# Substitutions in a minibinder against an archaeal tRNA methyltransferase

The surface covered by the binder comprised one face of a helix, neighbouring strands and a loop, with hydrophobic side chains set among charged ones. It belonged to tRNA(Phe) 7-((3-amino-3-carboxypropyl)-4-demethylwyosine(37)-N(4))-methyltransferase from Archaeoglobaceae.

Target sequence: MWEKFREEKLSEFKRADVDEEIRELLETINSVEIFVTLSSCAGRIVVMDMPSFGEKLESVFLGKWHSPPDFDEVLDAVRRGRETTWLMMHPPIVHVACRDLKVAEKLLSVAKKAGFRRSGVISFKKLVVEIASPERLEAVVSVKGKIADEEFLKVNYEYAVKKLLKSRERMKKFEKVFKEAFL

Starting minibinder, 69 residues: DFTLEDFVNLHREPGGVDRFASHLRPRLRALFEEFAAEYERIVGPFYPEPEQRRRAQAAFDRMMERADQ

Co-folded model of the target and the binder:
């Protein structure tokens, strides 16, 4: 029942609020009948306040950026932290359902050729491949309102931006290799 | 969906089980390798007989249920 499943997921994709930075890639994948995208993230930089170990408080986003923020925006977000405050860069991720084992393996070879070495099968119920860029940064930048040295924060900010931009280059390379393999 | 018959075919290919395992993210790989070990205990190196297939199917269904969580 691949065709019915794919049509349902394509309808969900068309209604979804998709990050614009990844929309073209998702449309390219979805143009191939043996694949359908499920979920995705274009990658982002976040500042997040997380409860201390053993506390029942929820994590709070203090800032979220799908494009590189200015340092002052990051610093202002960190200053609002009250618990353990993290600066993070999370890479682009796409979940792709595949019709069968052979096309899933071929998709993974394309992903690995494009440098998505963390990619792999994450579900057997509809063969789902996670295609994930390797770029990631996670740093503790404040504890109980005591902010890390500004130079430490600035260096991690600069690397977060560099990694985000590199991950976007990698997405473009993936799309190129994908087109060569399937279109 | 990945099925027991898909696994049986992989198992008959030289190195097929190991190759497929290498495509799995760590959580799924751990579950798959656990099942593969149980399959070997139930069936061994040959094609499964009806009773072995029923037991292998039960183990496979447990793996699938755990993977779906």
């Amino acid at each position: 029942m691949w065709e019915k499943f794919r049509e349902e997921k394509l309808s969900e994709f068309k209604r979804a609020d998709v990050d614009e930075e990844i929309r073209e890639l998702l449309e390219t994948i979805n143009s191939v009948e043996i694949f359908v995208t499920l979920s995705s993230c274009a990658g982002r930089i976040v500042v997040m306040d997380m409860p201390s170990f053993g506390e029942k408080l929820e994590s709070v986003f203090l800032g979220k950026w799908h494009s590189p923020p200015d340092f002052d925006e990051v610093l202002d977000a960190v200053r609002r932290g009250r618990e353990t405050t993290w600066l993070m860069m999370h890479p682009p991720i796409v979940h792709v359902a595949c019709r069968d084992l052979k096309v899933a393996e071929k998709l993974l070879s394309v992903a690995k050729k494009a440098g998505f070495r963390r990619s792999g099968v994450i579900s057997f119920k509809k063969l789902v491949v996670e295609i994930a860029s390797p770029e990631r940064l996670e740093a503790v930048v404040s504890v109980k309102g005591k902010i890390a040295d500004e130079e430490f924060l600035k260096v991690n900010y600069e690397y977060a931006v560099k990694k985000l931009l590199k991950s976007r280059e990698r997405m473009k390379k993936f799309e190129k290799v994908f087109k060569e393999a399937f279109l | 969906d990945f099925t027991l018959e898909d696994f049986v075919n992989l198992h008959r290919e030289p190195g097929g089980v190991d190759r497929f395992a290498s495509h799995l993210r760590p959580r799924l790989r751990a579950l798959f390798e656990e099942f593969a070990a149980e399959y070997e205990r139930i069936v061994g190196p040959f094609y499964p007989e009806p009773e072995q297939r029923r037991r292998a199917q039960a183990a496979f269904d447990r793996m699938m249920e755990r993977a779906d969580q």

All structures and binding outcomes here were computed, with no measured affinities behind them. Each mutant was made from, and compared with, the best design so far, called the reference. The first reference was the starting design, which could not be placed reliably on the target.

## D6G

The binder's D6, an aspartate in helix 1 with no assignable contacts, became glycine. The prediction for D6G was that binding went down. The mutant's placement was also uncertain, but glycine's flexibility may have destabilized the helix.

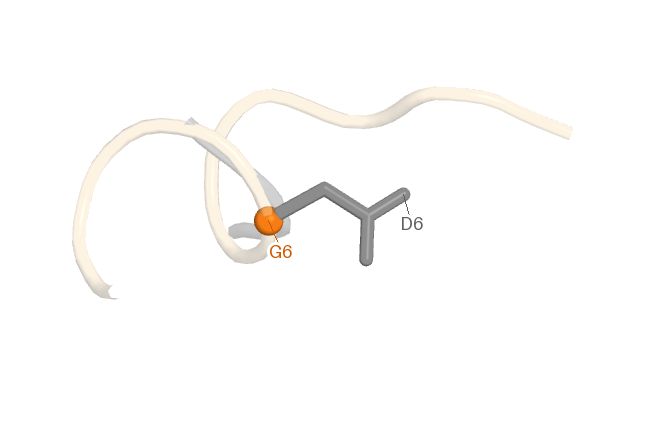
D6G, with the old binder laid onto the new pose, the old side chain gray and the new residue orange; target residues, blue in close-ups, are too distant to appear. In every panel, a dashed line is a polar contact in that particular model; only those that persist from model to model count as bonds in the text.

## D1R

D1R reversed the side-chain charge at the binder's N-terminus, where the aspartate's partners were unknown. The variant was expected to lose affinity for the target. Arginine's contacts were equally unclear, so the loss could not be traced to a particular repulsion.

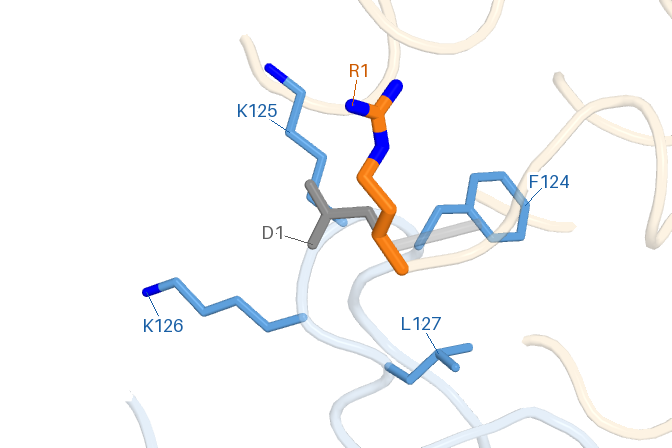
D1R with target residues F124, K125, K126 and L127.

## F2Y

F2Y added a hydroxyl to the binder's F2, a loop residue whose contacts were unresolved. In this variant, the binder's modelled hold on the target was weaker. No dependable pose emerged, though the position may have been intolerant of a larger, more polar ring.

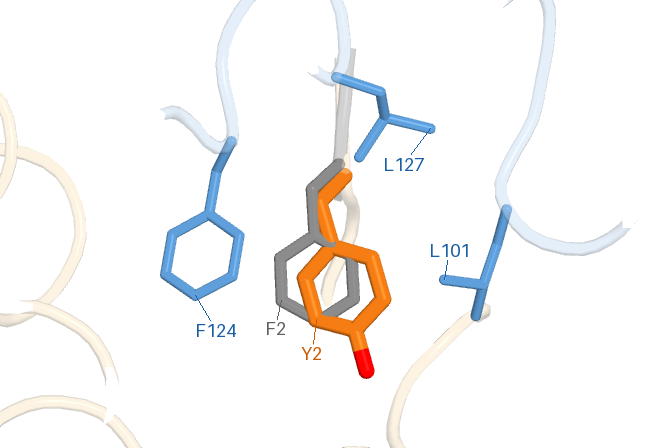
F2Y with target residues L101, F124 and L127.

## L28W

The binder's L28, in helix 3 and without established partners, became tryptophan. By computation, L28W appeared to compromise binding. The indole could not be located with confidence, leaving its bulk as only a possible cause.

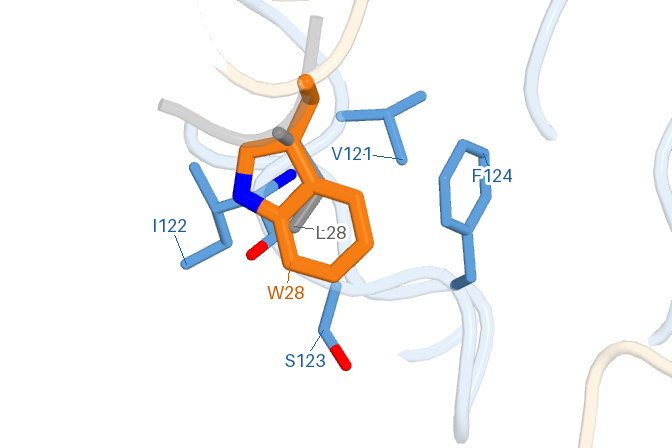
L28W with target residues V121, I122, S123 and F124.

## H23E

Glutamate replaced H23 in the binder's helix 2, where the histidine's contacts were undefined. Assessed against the target, H23E gave a predicted loss in affinity. The complex remained uncertain, and removal of the ring could not be separated from addition of a negative charge.

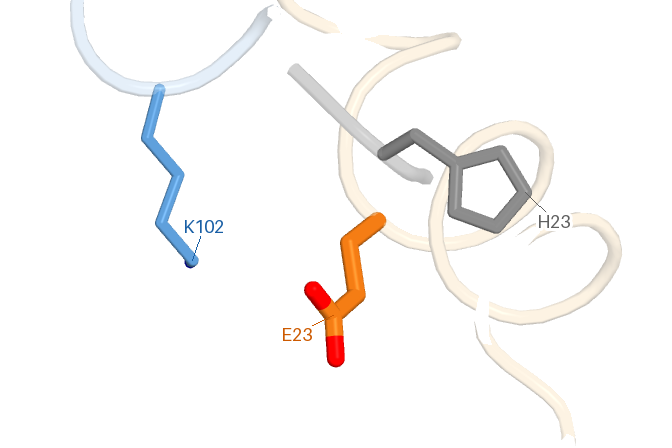
H23E with target residue K102, the old binder laid onto the new pose.

## R19G

R19G removed an arginine side chain, also without known partners, from the binder's helix 2. Compared with the reference, it was predicted to reduce affinity. No reliable contacts were available to explain this; the lost charge and glycine's poor helix propensity were both plausible causes.

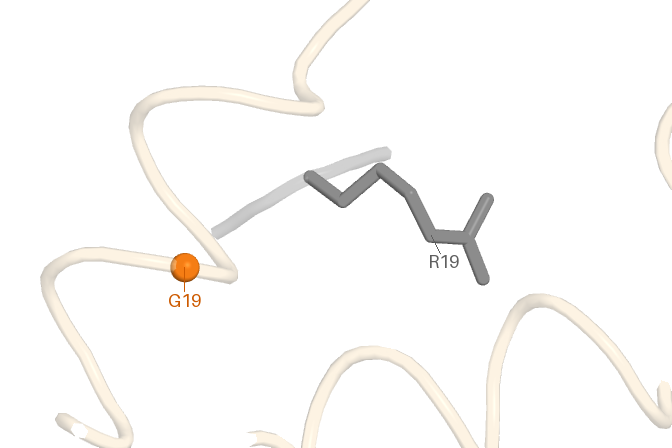
R19G, with the old binder overlaid on the new pose and no target residue near enough to draw.

## R25D

The binder's R25, a loop arginine with unsettled contacts, became aspartate. The computed verdict on R25D was that binding stayed about flat, and the starting design remained the reference. With neither design securely placed, tolerance of this charge reversal said little about the interface.

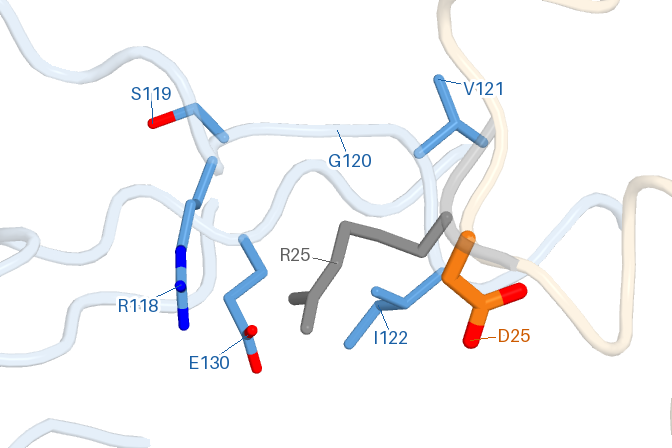
R25D with target residues R118, S119, G120, V121, I122 and E130.

## L24W

Tryptophan replaced the binder's L24, a loop residue whose target neighbours were undetermined. The L24W variant was predicted to lose affinity. Crowding by the larger side chain was conceivable, but the model was too uncertain to show it.

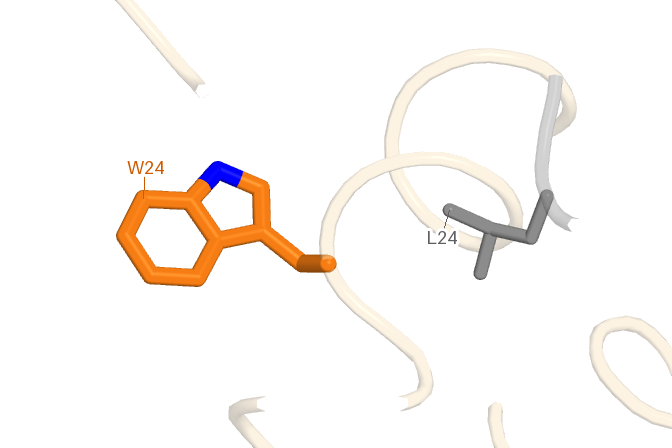
L24W, with the old binder superposed on the new pose and no target residue within drawing range.

## F46G

F46G stripped the aromatic side chain from the binder's F46, a loop residue with no assignable contacts. In this variant, the binder's predicted hold on the target was far stronger, and it became the reference.

The complex now had a well-defined pose, yet G46 made no persistent contact with the target, so its contacts did not explain the gain. Glycine permits backbone angles that other residues disfavor, and it may have let the loop turn so that the helices assembled better. Alternatively, the phenylalanine may have obstructed that assembly.

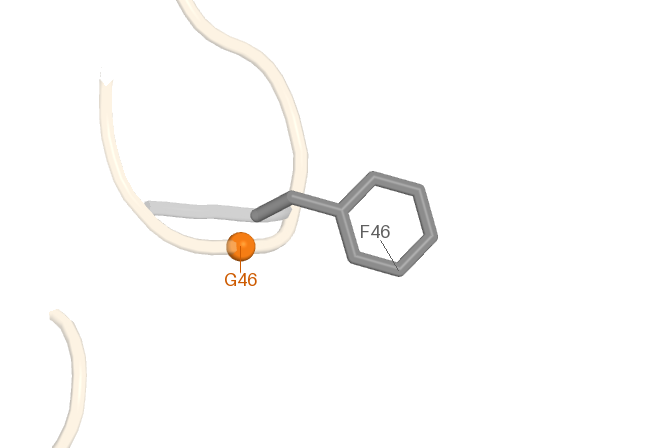
F46G, with the old binder laid onto the new pose and no target residue close enough to show.

## R25S

Serine replaced the binder's R25. In the new reference, the arginine lay against the target's G120 and I122, formed a salt bridge with E130 and sat near the like-charged R118, while its backbone hydrogen-bonded to that of V121. In the calculations, R25S appeared to be neutral, and it was not carried forward.

Serine kept only the backbone bond. Relief from repulsion by R118 may have offset the lost salt bridge and packing, or the side chain may have contributed little, as the tolerance of R25D also suggested.

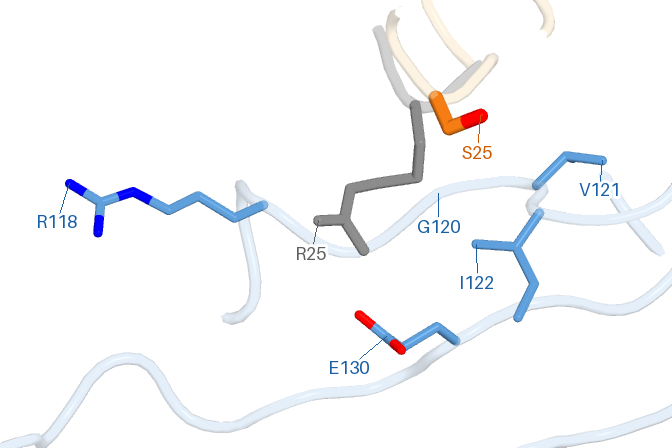
R25S with target residues R118, G120, V121, I122 and E130.

## R19N

The binder's R19, which formed a salt bridge with E105 on the target's helix, became asparagine. Evaluated against the target, R19N showed a computed loss in affinity.

Asparagine only grazed E105. Elsewhere, the binder's M64 gained contact with the target's K125, while the binder's A67 lost contact with the target's F124. The short, neutral amide probably could not replace the charge pair.

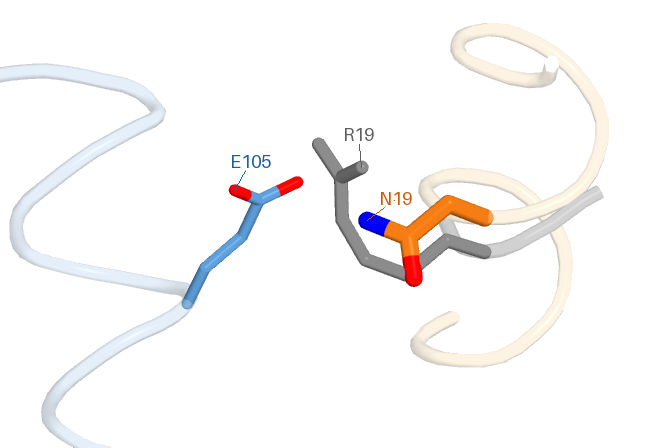
R19N with target residue E105.

## L28W on the F46G background

L28W was now made in a reference where the binder's leucine nestled against the target's V121, I122, S123 and F124. Relative to that reference, it was predicted to reduce affinity sharply. The mutant no longer had a reliable pose, suggesting that the space along this stretch of strand and loop could not accommodate an indole.

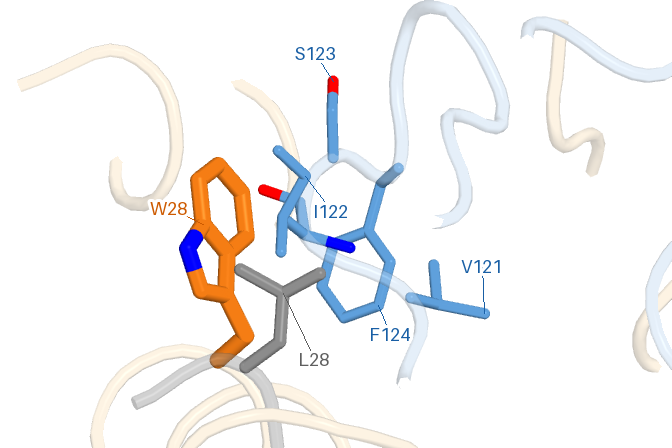
L28W in the F46G background, with target residues V121, I122, S123 and F124.

## L28F

Phenylalanine replaced the same binder leucine, which rested on the target from V121 to F124. The prediction for L28F was that binding fell steeply. Again the pose became uncertain. Since both aromatic replacements were hydrophobic, the position probably depended on leucine's size and branched shape as well as its nonpolar character.

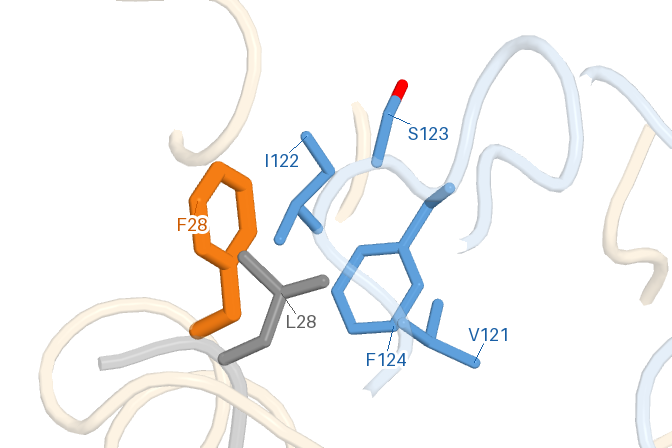
L28F with target residues V121, I122, S123 and F124.

## R19E

R19E reversed the charge of the binder arginine paired with the target's E105. The variant was expected to lose affinity.

Glutamate made no lasting target contact, and the binder's A67 again parted from the target's F124. Repulsion from E105 was possible, but glycine and asparagine had also fared worse, so the absence of a long, positive side chain was the simplest shared explanation.

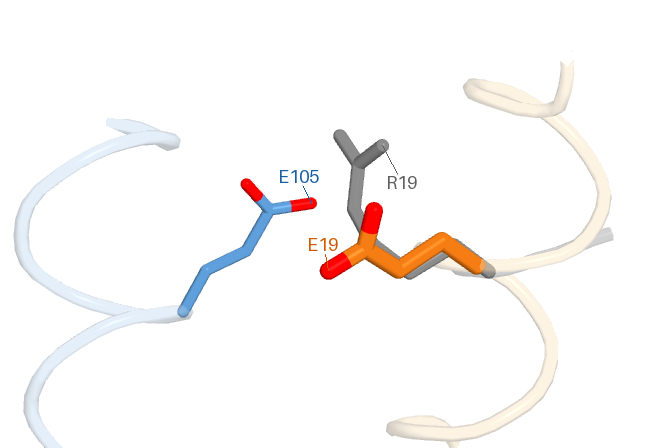
R19E with target residue E105.

## F2L

Leucine replaced the binder's F2, which leaned on the target's L101 and F124 and shared a backbone hydrogen bond with F124. In the F2L variant, the binder's modelled hold was stronger, and F46G+F2L became the reference.

Leucine preserved the hydrogen bond and lay against the target's F124 and L127. The binder's R25 was no longer close to the target's R118 or touching G120, and the binder's L28 lost contact with the target's V121. Taken with F2Y, this suggested that a smaller aliphatic side chain fitted the target's loop better, although reduced repulsion at R25 may also have helped.

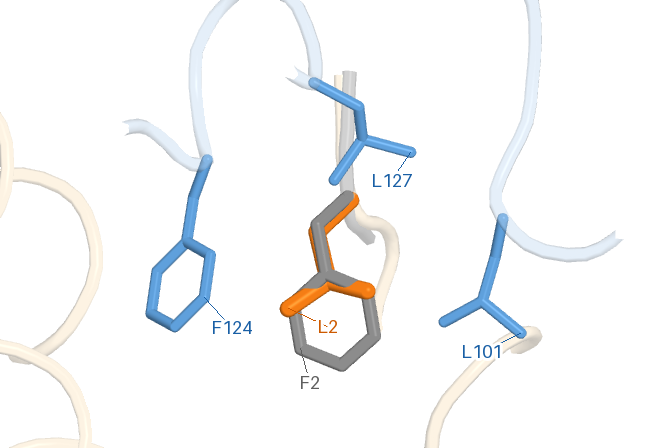
F2L with target residues L101, F124 and L127.

## E33L

The binder's E33, in helix 3 and without sustained target contact, became leucine. By prediction, E33L appeared to boost binding, and it was carried into the reference.

Leucine made no consistent contact either, so the interface offered no direct explanation. It may have stabilized the helix or improved packing within the binder.

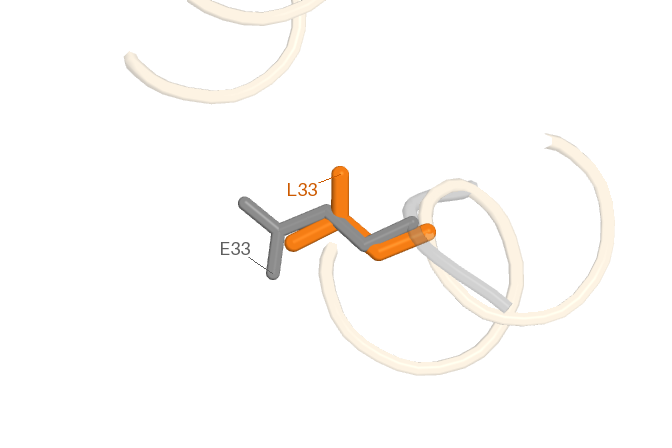
E33L, with no target residue near enough to draw.

## F2L+E33L+F46G

The best design overall combined F2L+E33L+F46G. It had a confidently modelled interface and was predicted to bind far better than the start.

Final sequence: DLTLEDFVNLHREPGGVDRFASHLRPRLRALFLEFAAEYERIVGPGYPEPEQRRRAQAAFDRMMERADQ

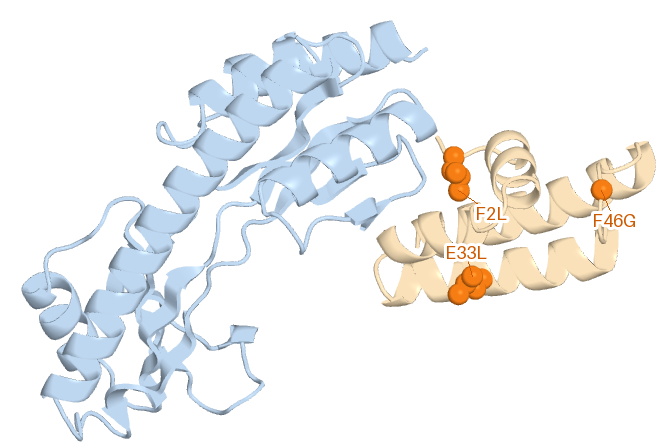
The whole final complex, with the target pale blue, the binder pale orange and the side chains that differ from the start as orange spheres.

## What the predictions favored

The predictions favored a hydrophobic cluster around the target's F124, supplied by the binder's L2, F20, L24, L28, F32, M63, M64 and A67. Packing extended to the target's L101, V121, I122 and L127, and in the final model L2 reached L101 alongside D6, L10 and F20. Leucine was preferred to every aromatic residue compared with it at binder positions 2, 24 and 28, with the largest penalties at 28. Backbone hydrogen bonds joined the binder's L2 and H23 to the target's F124 and V121, respectively.

Around this cluster, the best-supported polar preference was for arginine at binder position 19, opposite the target's E105. The binder's H23 touched the target's L108 and hydrogen-bonded to K112, while its D1 lay by the target's K125 and K126, a plausible reason to avoid arginine there. The binder's R25 paired with the target's E130 but had tolerated replacement, and the salt bridge from the binder's D68 to the target's K125 went untested. Glycine at helical positions 6 and 19 and glutamate at 23 were disfavored, although those comparisons lacked a reliable pose.

Away from the contacts, the predictions favored glycine at binder loop position 46 and leucine at helical position 33, probably because they helped the binder present its hydrophobic face to the target.